The target is a helix-turn-helix domain-containing protein from Nitrospirota.

Target sequence: MSTLPLSLRQKDGVVERHQLEGNDPSDRYFSRAILVSRVAQGYLAKLTYEALAVEGQTYPTIAATVSSAVDKLRELGFRRMRTRPNFKGRRYLAEKETWIEYLDP

Starting nanobody, numbered sequentially along the chain: QLQLVESGGGLVQAGGSMRLSCAASGSSSKAIDGWHRQAPGKQRELVAAIKLGSTTYDDSVKGRFTISRDNTKNTVYLQMNSLKVEDTAVYYCARLVFRRRGPSLYWGQGTQVTVSS

The predicted pose of the binder on its target:
Amino acid sequence: MSTLPLSLRQKDGVVERHQLEGNDPSDRYFSRAILVSRVAQGYLAKLTYEALAVEGQTYPTIAATVSSAVDKLRELGFRRMRTRPNFKGRRYLAEKETWIEYLDP
Amino acid sequence: QLQLVESGGGLVQAGGSMRLSCAASGSSSKAIDGWHRQAPGKQRELVAAIKLGSTTYDDSVKGRFTISRDNTKNTVYLQMNSLKVEDTAVYYCARLVFRRRGPSLYWGQGTQVTVSS
């Protein structure tokens, strides 16, 4: 069996993947992954939207760094966003996790 | 058709200041303008973005860098203060245009910023 592409299988320090859904500034539905990595001072969330590479702030908790990344998108006009974890390491969580919904301004 | 042209890069001492400019052809009220940078051996990263006055910054530059836009000149600026050696990178301006069909991303050619100790 072939292995995963190199760009996908070697995410250094990634401990969780979260699903992010919402609407872009043109009110178009989007869905993206947020990758959460363990770093020296806690956790750091990263996401990419059409090469717009957004990082949250480093926080001691995963929820806080994820929220900080979502906040950066909210400031840029993304709306109706929600996240949930869907992988811990390589284990798929089967869409049973509760969504966190982020208020629009 | 959309063109983005950076200017203002160069060599500066640590602790110094520099302003980058990005002149754009065309306008869009549904665009996000941004500055990105790529340091040697690193991935290109977002430094700052602006949409209709709302801004966001990477943590490493918050409080030191300011993104702004002059609509009359169709130009986006990055004011960089308290520069550090780790700010050394090629800086790119970008415009992300949101359209019903999907977003389009446009890049400038890049301008080198070198911060010496």

All structures and binding outcomes here are computational predictions, and none has been measured.

The first step makes F98S and P103Y in the binder's CDR3, and computed binding falls sharply. In the starting design, F98 lies against target D24, P25, Y49 and F78 and makes a backbone hydrogen bond to S26, while binder P103 rests on target Y49 and E50. The variant cannot be placed reliably, so its contacts are unknown. Serine probably leaves the ring's space empty, and tyrosine may crowd a spot that suits a compact proline. The starting design remains the incumbent.

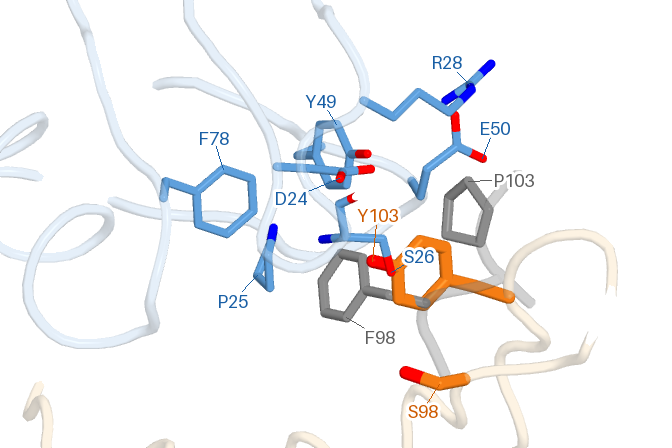
F98S and P103Y near target P25, Y49, E50 and F78, with old side chains in gray, new ones in orange and target residues in blue. The close-ups each come from a single predicted structure, whose polar contacts are dashed; the discussion ignores those that don't recur across predictions.

Next come S54G in CDR2 and L105T in CDR3, which are predicted to strengthen binding greatly. Position 54 only grazes target E75 and L76 either way, and threonine sits on target A51 as leucine did. Binder K51 even loses its contact with target P25, and binder F98 its hydrogen bond to target S26, so the contacts do not explain the gain. Glycine may ease the CDR2 turn, or threonine may better suit a partly exposed position. Both substitutions are carried forward.

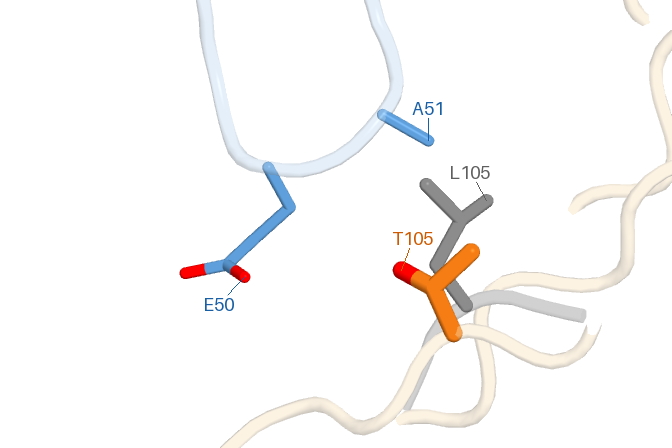
L105T beside target E50 and A51.

T56N in CDR2 with P103S in CDR3 is predicted to destabilize the complex markedly. N56 keeps threonine's packing on K72 and L76 of the target helix and adds a hydrogen bond to E75. Binder S103 hydrogen-bonds to target E50 but gives up proline's contact with target Y49. Binder F98 regains its backbone bond to target S26, while binder Y57 loses its own to target K72. The new polar contacts, which must compete with water, apparently fail to repay what is lost, and the incumbent stays.

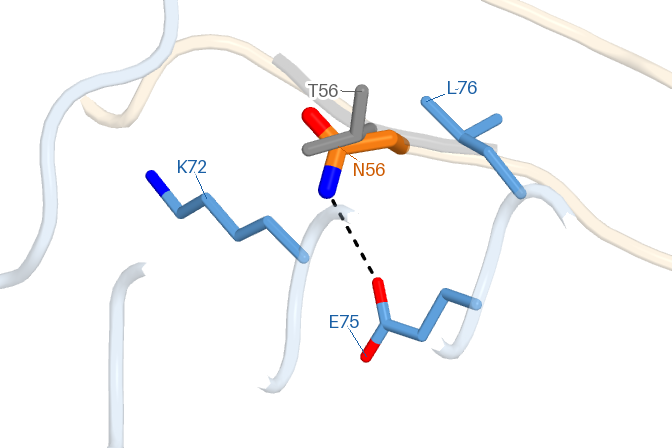
T56N against target K72, E75 and L76.

With I32N in CDR1 and R100K in CDR3, computed binding drops steeply. In the incumbent, I32 packs against target L52 and L76, whereas R100 only brushes target R28. No dependable pose emerges for the variant, which is dropped. Putting a polar amide against two leucines seems more costly than exchanging one positive side chain for another, although this step does not separate the two.

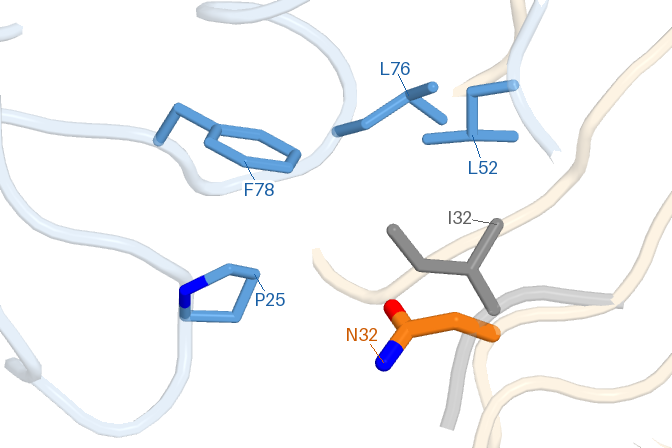
I32N among target P25, L52, L76 and F78.

The CDR2 pair A49Y and T55N is predicted to weaken binding. Binder A49 touches target L76, and the tyrosine reaches target L52 as well, while position 55 loses its faint contact with the helix. Binder I32 and L46 both come off target L52, and binder T56 comes off target L76. The large ring seems to displace its neighbours, and a new salt bridge from binder K51 to target E75 does not rescue the variant. Neither substitution is kept.

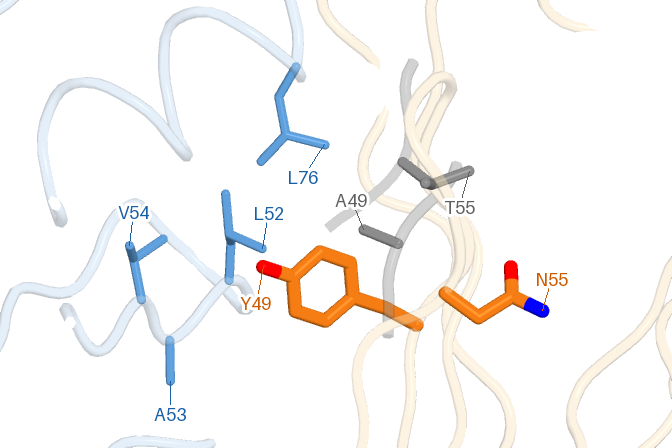
A49Y and T55N with target L52, A53, V54 and L76.

In CDR1, K30I and A31Y send computed binding up. K30 lay against target S26, and the isoleucine covers both P25 and S26. Position 31 has no persistent target contact before or after. Elsewhere, binder K51 returns to target P25 and binder L46 picks up target A53. A branched hydrocarbon against the proline ring is a plausible source of the gain, though Y31 could help indirectly by shaping the loop. This variant becomes the incumbent.

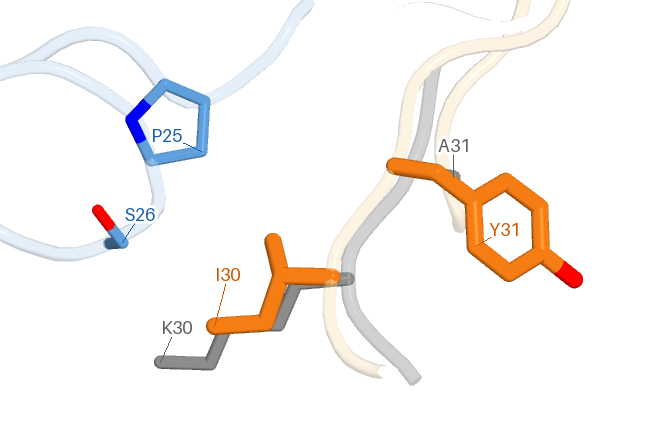
K30I and A31Y near target P25 and S26.

Combining K51F with T56N in CDR2 lowers computed binding. The phenylalanine keeps lysine's contacts with target P25 and L76 and adds G77, and N56 lies on target K72 and L76 as threonine did. Binder K62 now comes close to target K72, putting two positive charges together. That repulsion, or the loss of threonine's methyl group, could offset the extra packing, but the contacts give no firm answer. The incumbent is unchanged.

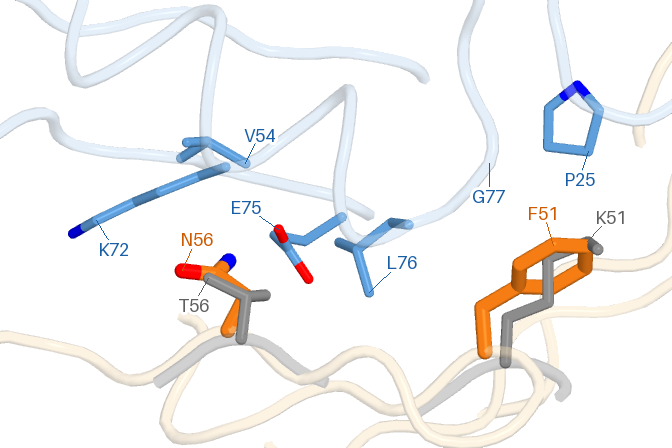
K51F and T56N with target P25, K72, L76 and G77.

A49K and Y57A, also in CDR2, are predicted to destabilize the complex severely. In the incumbent, A49 sits on target L76 and Y57 makes a backbone hydrogen bond to target K72. The variant's placement is too uncertain to read. Lysine would presumably bury a charge against the leucine, and removing the tyrosine ring may loosen the segment that presents the backbone bond. Both are discarded.

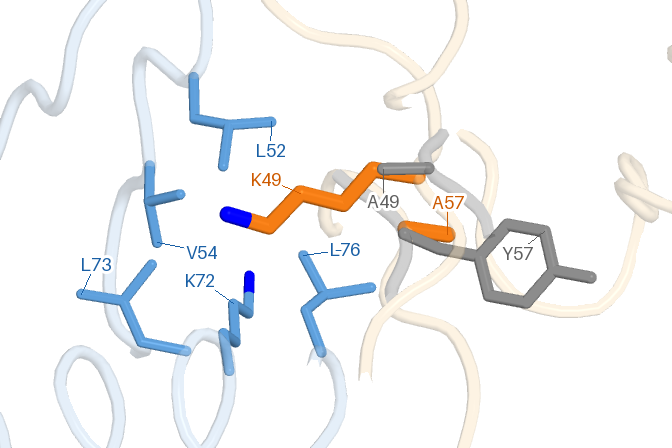
A49K and Y57A near target L52, V54, K72 and L76.

Pairing A49Y with T56G leaves computed binding about where it was. The tyrosine again spans target L52 and L76, and binder I32 again loses target L52. Glycine gives up threonine's packing on the helix, and the backbone bond from binder Y57 goes too, while binder R99 and R100 gain contacts with target S26. Gains and losses seem to cancel, and glycine may make room for the ring. The incumbent is retained.

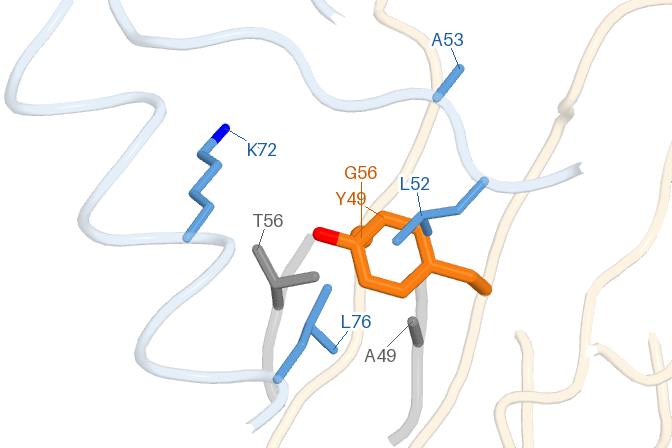
A49Y and T56G beside target L52, A53, K72 and L76.

When A49V accompanies K51F, computed binding goes far down. Valine loses alanine's contact with target L76 and only skims target L52. F51 touches target L76 alone, where lysine also reached P25. Binder I32 and L46 lose target L52, and binder T56 loses target K72. Such widespread losses suggest that the binder shifts, perhaps because valine branches close to the backbone, where space is tight. The pair is not kept.

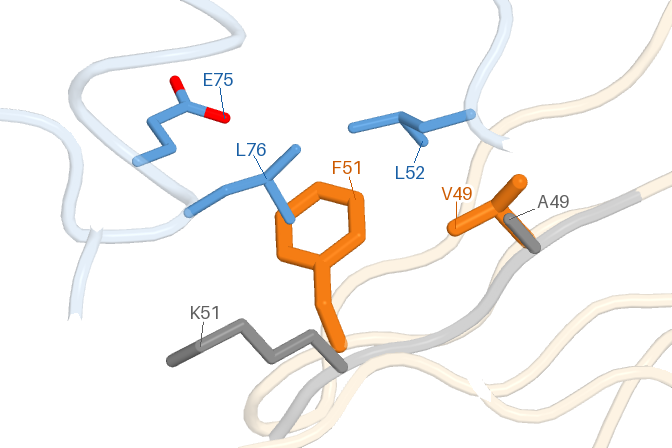
K51F and A49V with target L52, E75 and L76.

K51F together with L52G, at the adjacent CDR2 position, is predicted to stabilize the complex. F51 holds target P25 and L76 and extends to G77, while binder position 52 has no lasting target contact as leucine or glycine. Binder I32 gains target F78, and binder F98 gains target S26. A flat ring should suit this largely nonpolar patch, but K51F lost ground with both earlier partners, so its value seems to depend on context. Glycine may let the loop settle around it. The incumbent takes on both substitutions.

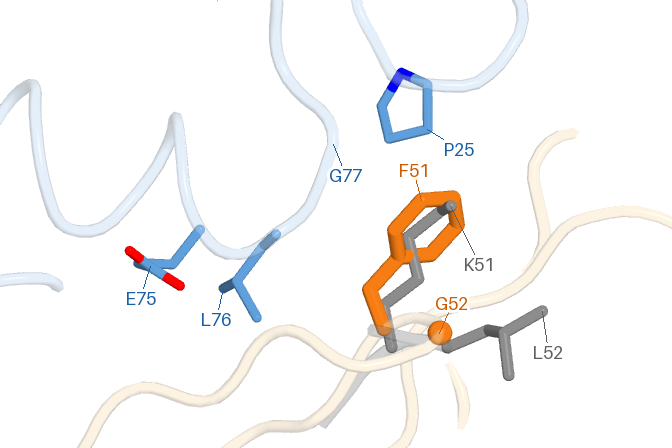
K51F and L52G near target P25, E75, L76 and G77.

I30Y in CDR1 and G102W in CDR3 are predicted to weaken binding substantially. Where isoleucine covered target P25 and S26, tyrosine makes only glancing contact with P25, and binder I32 loses target L76. Tryptophan, like the glycine before it, hardly reaches target R28. The added bulk buys no packing and may push CDR1 out of position, so the incumbent stands.

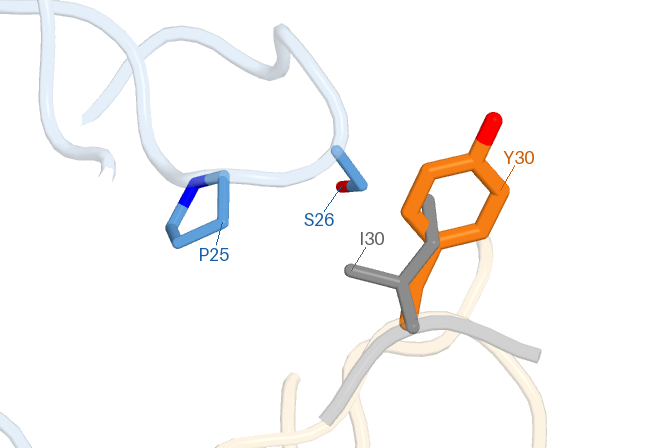
I30Y beside target P25 and S26.

With I30L in CDR1 and T55K in CDR2, computed binding is essentially unchanged. Leucine keeps target S26 but lets go of P25, and binder I32 loses target F78. Position 55 stays at the fringe of target E75, and the lysine forms no salt bridge with it. An aliphatic side chain of the same size appears acceptable at binder position 30, even without the proline contact. Neither substitution is adopted.

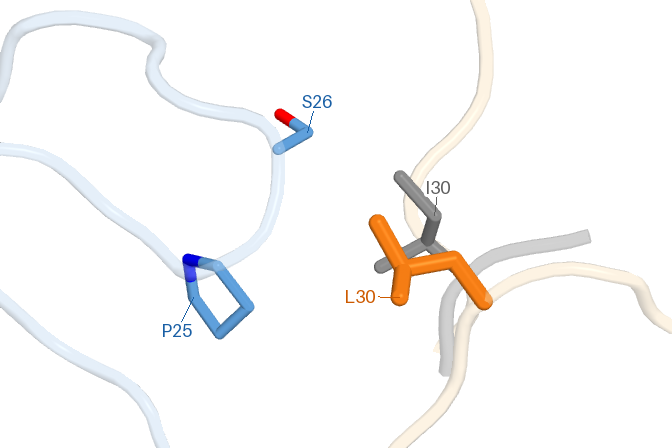
I30L beside target P25 and S26.

G54A in CDR2 and R101N in CDR3 bring computed binding down. Both positions stay marginal, 54 near target E75 and L76 and 101 near target R28. Binder F98 trades target S26 for F78, which binder I32 loses. The direct contacts say little about the cause. A turn that prefers glycine would fit both this result and the earlier S54G, but neither step changes that position alone. The incumbent holds.

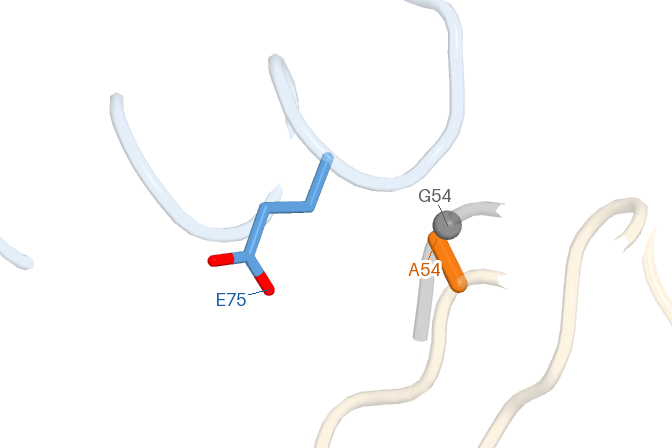
G54A near target E75.

I30F in CDR1 with R99E in CDR3 is predicted to destabilize the complex. Phenylalanine behaves much as tyrosine did: it loses target S26 and scarcely meets P25, and binder I32 again comes off target L76. E99 gains a backbone hydrogen bond to target R28, which arginine only brushed. The repeated pattern suggests that an aromatic ring fits poorly at binder position 30, and the variant is set aside.

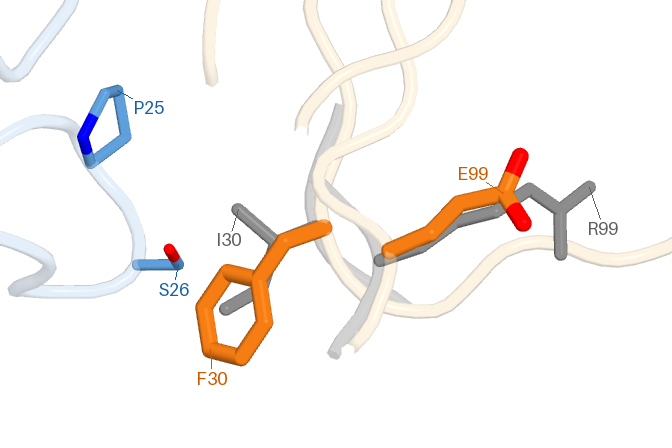
I30F and R99E with target P25 and S26.

T55S in CDR2 and R100L in CDR3 make no appreciable difference to computed binding. Serine grazes target E75, as threonine did, and L76 too. Leucine keeps arginine's backbone hydrogen bond to target R28, as expected if that bond does not depend on the binder's side chain. The incumbent is kept.

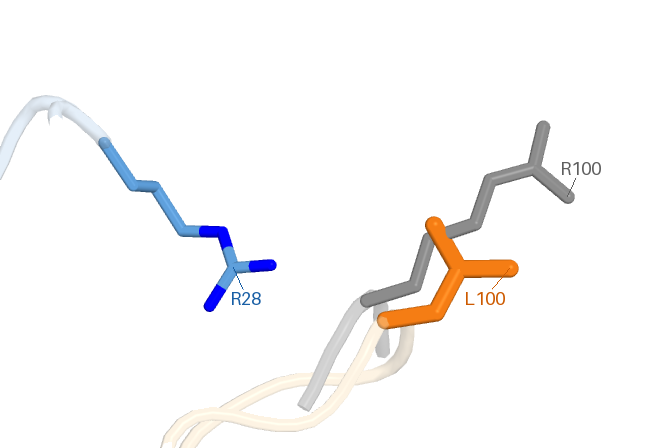
R100L next to target R28.

The best design overall carries K30I, A31Y, K51F, L52G, S54G and L105T. Its interface is modelled with confidence, and it is predicted to bind far more strongly than the starting nanobody.

Final sequence: QLQLVESGGGLVQAGGSMRLSCAASGSSSIYIDGWHRQAPGKQRELVAAIFGGGTTYDDSVKGRFTISRDNTKNTVYLQMNSLKVEDTAVYYCARLVFRRRGPSTYWGQGTQVTVSS

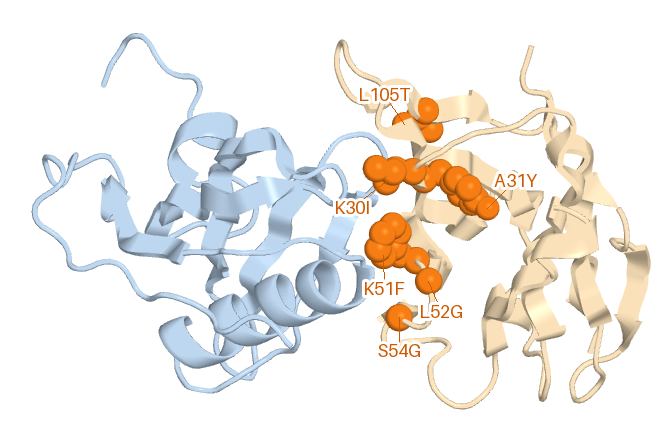
The whole final complex, with the target in pale blue, the binder in pale orange and the side chains that differ from the start as orange spheres.

The predictions favor a binder that covers the target's P25, Y49, L52 and L76 with closely fitted nonpolar side chains. On the binder, that means an aliphatic residue at 30, isoleucine at 32, alanine at 49, and phenylalanine at 51 paired with glycine at 52. Binder L96, F98 and P103 gather around target Y49, and binder H36, T105 and W107 around target A51. Binder T56 and the backbone bond from Y57 hold the target helix, with binder D59 forming a salt bridge to target K72. Glycine appears to suit binder position 54, while 55 and 100 look comparatively tolerant.

Because the substitutions come in pairs, these individual preferences remain inferences. The predictions disfavor variants with polar replacements at binder 32, 98 or 103, aromatic rings at 30, valine or lysine at 49, or asparagine at 56, and tyrosine at 49 at best breaks even. They also favor preserving the nonpolar packing over trading it for an extra hydrogen bond or salt bridge.